Interviewer: The target is a DUF402 domain-containing protein from the Microgenomates group.

Target sequence: MKIILKALRHDGTLKRTWTSYLERKIDKEIVCYTKTPLYVMFPSGERKRFPYQTREYFFQDTWFNVLEQHINGTISHWYVNIASPPTFQDNSLSYIDYDLDFVIQPDYSITEEDRDEFDLNKAYYPIDHRIEIEKAIKDIRKRTQQRLYPFQLR

Starting minibinder: NEAAEEEEAERLLQRLQELQRRLQDDDDDDDDDDDDAFDEAFDELYKFVNKNRSPRVLRLLIRLLYKS

Predicted complex (target, then binder):
């Protein structure tokens, strides 16, 4: 099933959008996948060609989502967004992006992106959102250290 | 040597960024050629990153693809 993915800014405006395909929707998890060629669209009308085949993981119980990027059938990296749980309606999946990201490489090294920007922006986030974000950061680090789902090479 | 490797990586990144900009032109009948050129440049850079196991160059590639 074809779905439209929308990453939103905290103020609700569109940050970027792209097309994916529903693989499964069970319990508290949604998994999608992209087909190549992939173009990511921005509200300005700009588009970016994305050279990866991506499997996307969205969770209701933790405030991150995972873009598992594949090249030639092997995992290149996991790109992890600190993000609200998704809203799925009318073949559209949306989430709020909090501008904090992690890159996890196949050797399980972690690089944190945009921490300075996040620290500046977090003053505008409700306290309950900040609590969920801190829980998510710990969960990402735990799953990476212990090689837990979805951070598993196959 | 290290300086030559960094210069080659920067050249490949600049090429990829230029090709990303060219893909904005929706009036160009050569879109398939630009798509192929992008994919070829990416494959070359990705092979370079894997062969040299450079965390720095991989980080620059990630910024190019995920950040404006």

Designer: Every structure and outcome here is computed by a model, and none is measured.

Interviewer: The first design is L58H, in binder helix 3, where leucine only grazes target Q105. What happens?

Designer: It ranks far lower. Histidine hydrogen-bonds to Q105, while binder K67 loses its links to target Y79 and D101. The contacts don't clearly explain so large a drop.

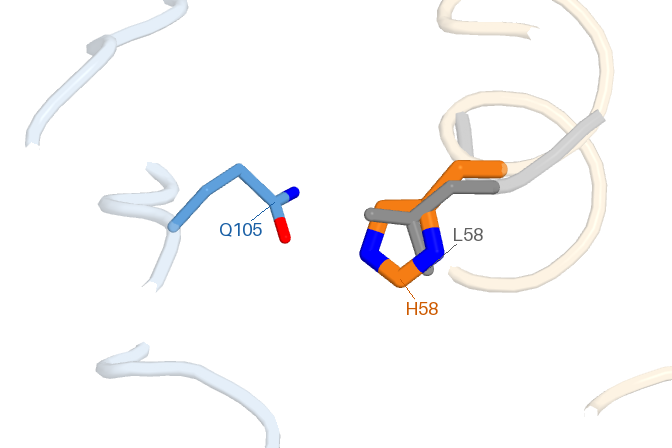
L58H beside target Q105, with the old side chain gray, the new one orange and target residues blue. These views use one predicted model apiece and draw its polar contacts as dashes; a bond that most other predictions lack is treated as absent in the text.

Interviewer: What about D35Q with I62S? In helix 2, D35 bonds to target Y39 and R49; in helix 3, I62 rests against target H77, Y79 and V103.

Designer: Predicted binding is much worse, with no reliable placement. Losing a salt bridge and a hydrophobic anchor could each contribute.

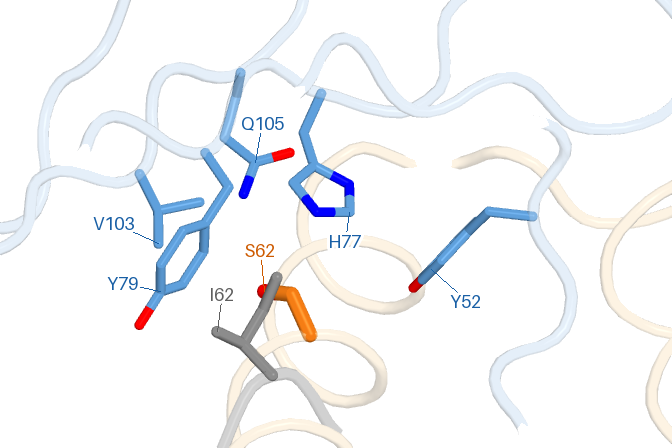
I62S with target H77, Y79 and V103.

Interviewer: And Q20Y with D39N? Q20, in helix 1, touches target K48 and hydrogen-bonds to R49's backbone; D39, in helix 2, salt-bridges R49.

Designer: This is less likely to bind, by the model. The binder shifts, tyrosine merely brushes those residues, and asparagine finds no lasting partner. Both lost polar interactions may matter.

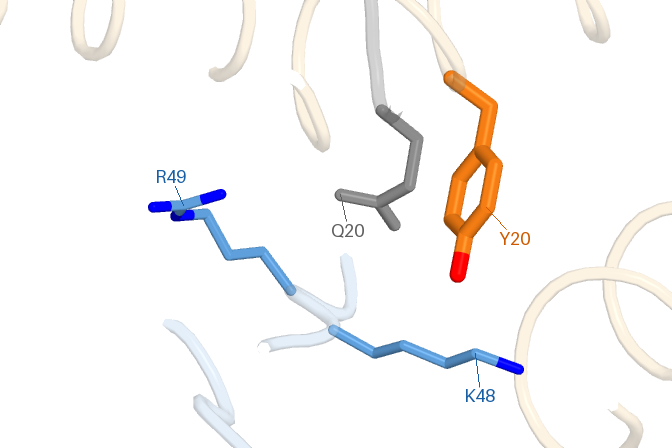
Q20Y near target K48 and R49, with the old binder overlaid on the new pose.

Interviewer: Next come F42W and Y66L. Binder F42 covers target P51, Y52 and I71. Y66 lies against target F50 and Y79, hydrogen-bonding to Q69 and H77.

Designer: The design ranks far below the parent and has no dependable pose. Tryptophan may crowd its patch, and leucine cannot supply tyrosine's hydrogen bonds.

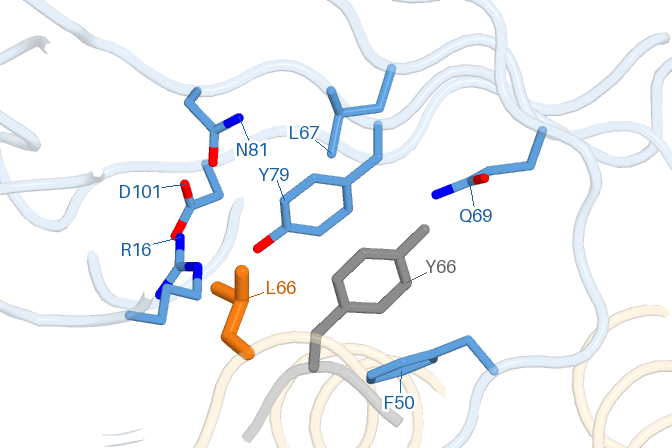
Y66L with target F50, Q69 and Y79.

Interviewer: How do L23I and L64K fare? Binder L23 leans on target R49 and bonds through its backbone to R47; L64's backbone bonds to target K48.

Designer: They are predicted to bind much worse, and the model cannot settle on a complex. Branching near the backbone or the added charge might disturb the binder's shape.

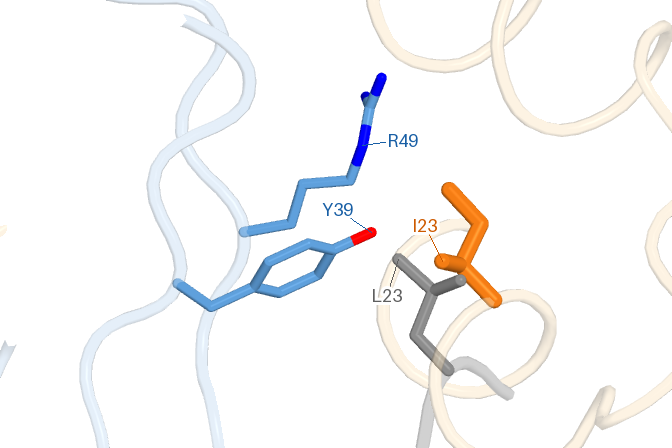
L23I beside target Y39 and R49.

Interviewer: Suppose Q24S accompanies L58H. Binder Q24 touches target E46 and hydrogen-bonds to R47's backbone, while L58 skims Q105.

Designer: That ranks higher and becomes the parent. Serine keeps a bond to R47 and adds a backbone-to-backbone one, while histidine bonds to Q105. Since L58H alone ranked far lower, the gain probably depends on serine or on the pairing.

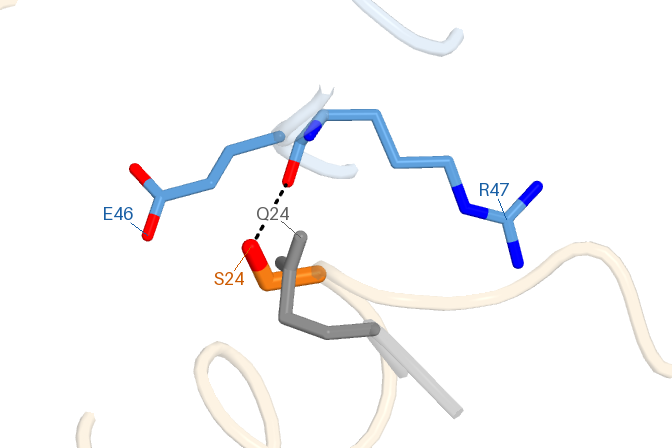
Q24S with target E46 and R47.

Interviewer: Now Y46V and Y66M? Binder Y46 contacts target I71 and S76, and Y66 sits among F50, Q69, H77 and Y79.

Designer: Binding is far less likely, by the model, and no trustworthy pose emerges. Both replacements remove a ring and a hydroxyl, probably costing packing and hydrogen bonds together.

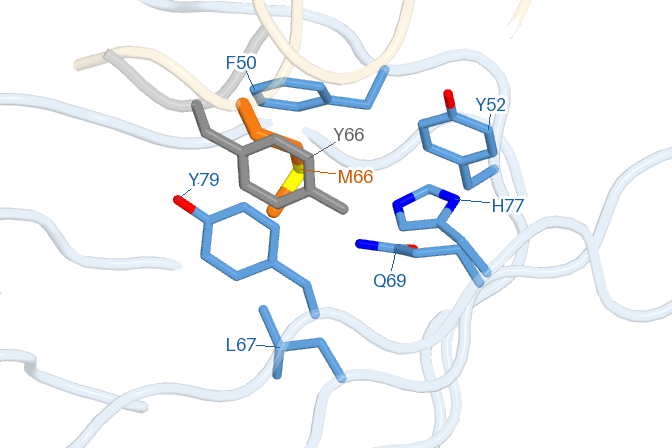
Y66M among target F50, Q69, H77 and Y79.

Interviewer: Take L64I with L65A. Binder L64 has its backbone bond to target K48, and L65 rests on P51 and Y52.

Designer: The ranking falls steeply, and the binder's position is uncertain. Alanine may leave that hydrophobic patch uncovered, though isoleucine, less suited to helices, could contribute.

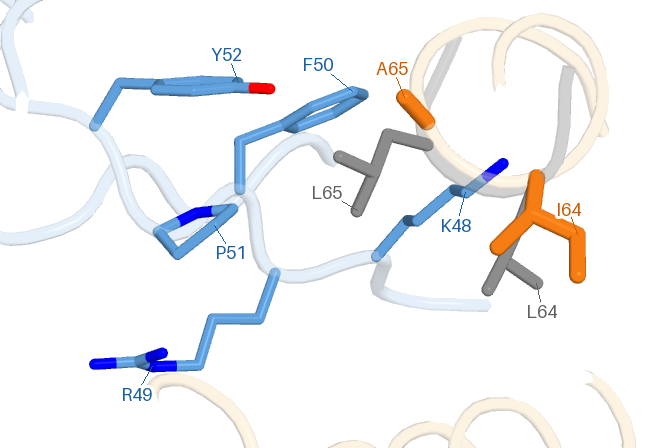
L65A and L64I near target K48, P51 and Y52.

Interviewer: What of S24R with P55K? Binder S24 bonds to target R47's backbone; P55, in helix 3, has no regular partner.

Designer: The pair is predicted to bind better and is carried forward. Lysine salt-bridges target D107, and binder H58 gains a bond to target S76. Arginine touches E46 but sits near the similarly charged K48. The new bridge is a plausible cause, though it isn't isolated.

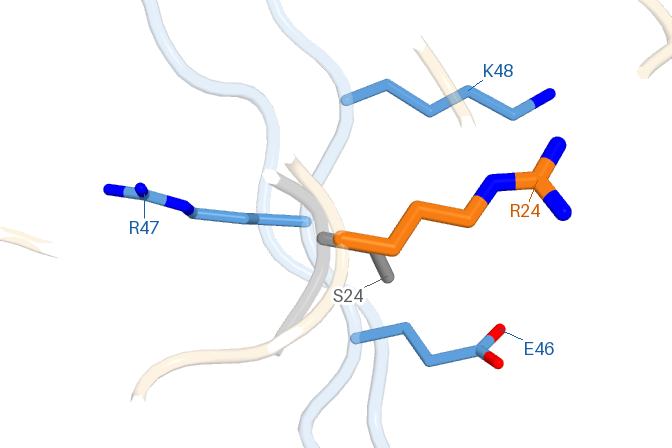
S24R with target E46, R47 and K48.

Interviewer: Then L23V with R24S? Binder L23 contacts target R47 and R49, and R24 lies against E46.

Designer: This ranks much lower. Serine still touches E46, and valine meets Y39 and R49 but loses the backbone bond to R47. Serine served in an earlier parent, so I suspect the branched valine.

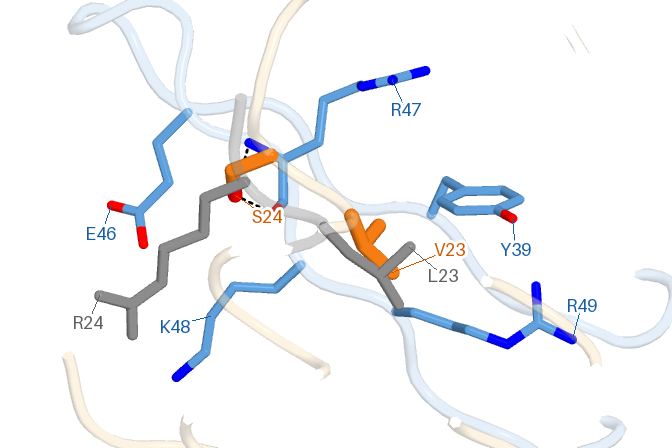
L23V and R24S with target Y39, E46, R47 and R49.

Interviewer: Consider K67G alone. This helix 3 lysine hydrogen-bonds to target Y79 and salt-bridges D101 and D114.

Designer: Predicted binding worsens sharply. Glycine makes only a backbone bond to target K48, and binder K55 and R63 also lose their salt bridges. That acidic patch seems to need a positive partner, and glycine may loosen the helix.

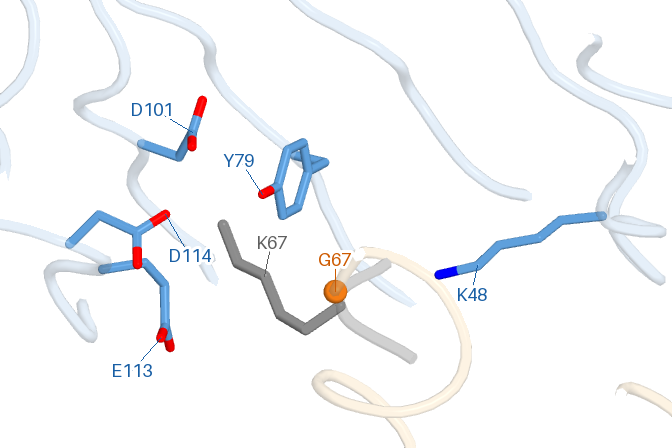
K67G with target K48, Y79, D101 and D114.

Interviewer: How about D39P and F42L? Binder D39 pairs with target R49, and F42 covers P51, Y52 and I71.

Designer: The design is much less likely to bind, by the model, which finds no convincing arrangement. Proline removes the charge and probably distorts helix 2, while leucine offers less surface.

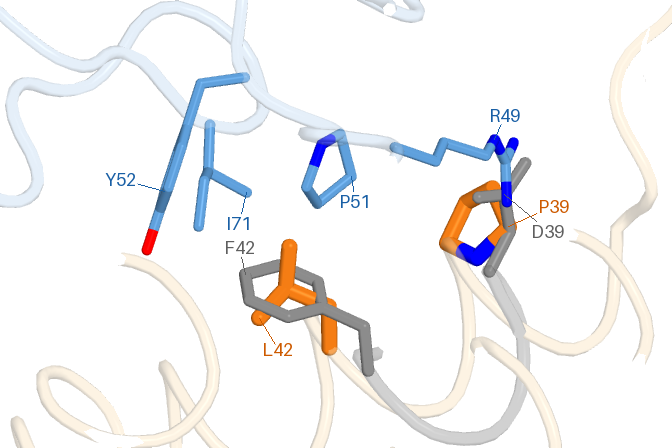
F42L and D39P near target R49, P51, Y52 and I71.

Interviewer: And K55Y with L65V? Binder K55 bridges to target D107; L65 sits on P51 and Y52.

Designer: It ranks lower. Valine keeps that patch and also contacts F50 and K48, but tyrosine only grazes Q105, and binder H58 loses its bond to target S76. The missing salt bridge may be the larger cost.

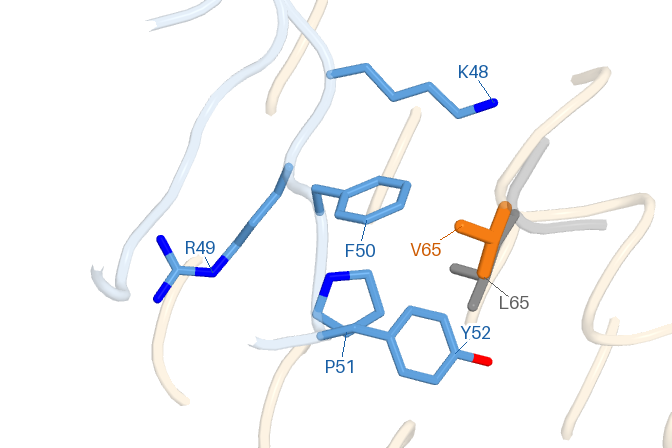
L65V with target K48, F50, P51 and Y52.

Interviewer: What does R59L do? The arginine, in helix 3, rests against target T111.

Designer: By the model it is more likely to bind, so it becomes the parent. Leucine reaches both V103 and T111, and binder K55 gains a backbone bond to target Q105, although K67 loses its bond to Y79. A compact hydrophobic side chain apparently suits this strand surface better.

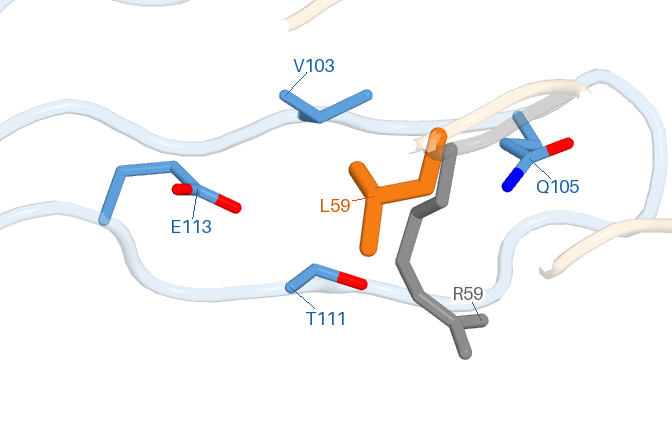
R59L with target V103, Q105 and T111.

Interviewer: Next, R24W and H58T. Binder R24 touches target E46 and pairs with R47's backbone; H58 hydrogen-bonds to S76 and Q105.

Designer: Together they rank far lower. Tryptophan moves to S44 and G45, while binder Q20 and L23 lose bonds to the target's backbone. Threonine touches H77 and Q105 without histidine's hydrogen bonds. Either could be responsible.

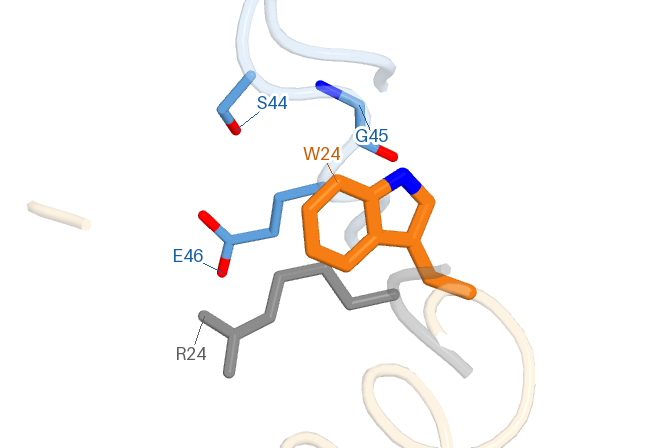
R24W by target S44, G45 and E46, with the old binder overlaid on the new pose.

Interviewer: What about A4G with R24S? Binder A4, in helix 1, has no lasting target contact, while R24 meets E46 and R47.

Designer: The ranking is essentially unchanged, and the parent stays. Glycine makes no contact either, and serine keeps the R47 backbone pairing. That pairing may matter more than arginine's charge, which strengthens my suspicion of L23V.

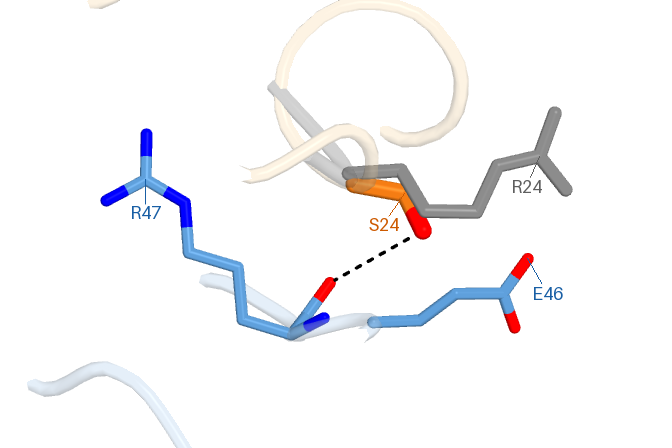
R24S beside target E46 and R47.

Interviewer: And L65Y? In this parent, the leucine nestles against target F50, P51 and Y52.

Designer: It is predicted to bind far worse. Tyrosine touches the same residues, but neighboring binder Y66 loses its hydrogen bond to target H77. Perhaps the larger ring crowds the site.

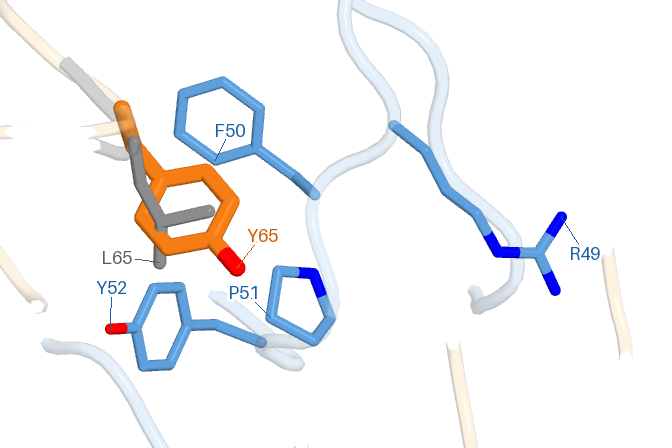
L65Y against target F50, P51 and Y52.

Interviewer: How does Y46V do with S68Y? Binder Y46 lies on target I71 and S76; S68, at the binder's tail, brushes K48.

Designer: That design ranks below the parent. Valine retains only I71, the new tyrosine meets the target's F42, and binder K55 loses its backbone bond to Q105. The added contact may not offset those losses.

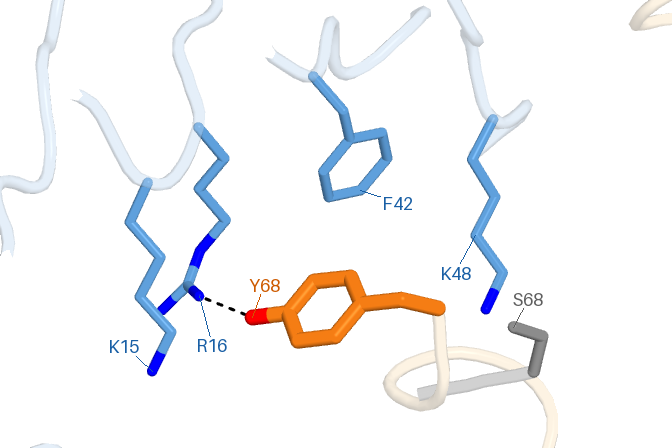
S68Y near target F42 and K48, with the old binder overlaid on the new pose.

Interviewer: Take L23M with D39P. Binder L23 contacts target R47 and R49, and D39 salt-bridges R49.

Designer: Binding is far less likely, by the model. The pose shifts, methionine keeps only R49, and proline has no stable partner. Binder Q20 and D35 lose hydrogen bonds too, suggesting a disrupted grip around target R49.

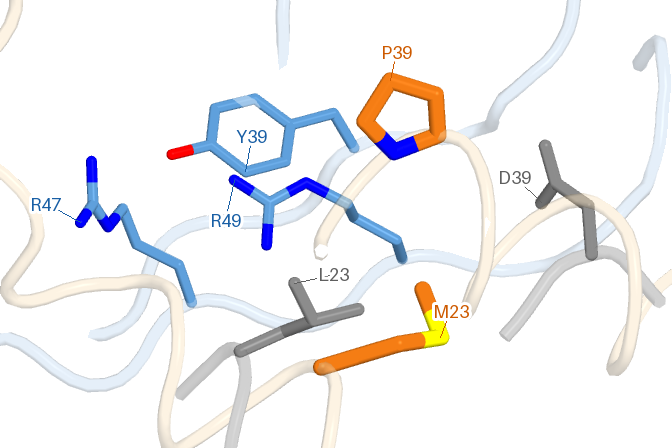
L23M and D39P with target Y39, R47 and R49.

Interviewer: Which design comes out best overall?

Designer: The one carrying Q24R, P55K, L58H and R59L. It ranks far above the start, and its predicted interface is confident.

Final sequence: NEAAEEEEAERLLQRLQELQRRLRDDDDDDDDDDDDAFDEAFDELYKFVNKNRSKRVHLLLIRLLYKS

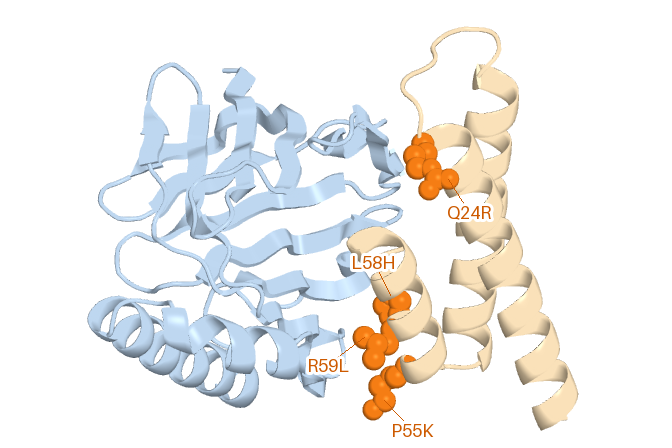
The final complex, with the target pale blue, the binder pale orange and side chains that differ from the start as orange spheres.

Interviewer: What does this target want from a binder?

Designer: The predictions favor a hydrophobic center: binder F38, F42 and L65 around target P51, Y46 on I71, and L59 and I62 by V103. Binder Y66 adds a ring and hydrogen bonds to target Q69 and H77.

Around that center, they favor complementary charges: binder D31 facing target R47, D35 and D39 facing R49, and K55, R63 and K67 facing D107, E113 and D114. Binder Q20, L23 and either arginine or serine at 24 hold the target strand from R47 to R49. Binder H58 bonds to S76 and Q105, though its value depends on context.

The clearest things to avoid are glycine at binder position 67 and tyrosine at 65. With evidence only from paired replacements, the predictions also discourage proline at 39, branching near the backbone at 23, and shrinking the central hydrophobic side chains.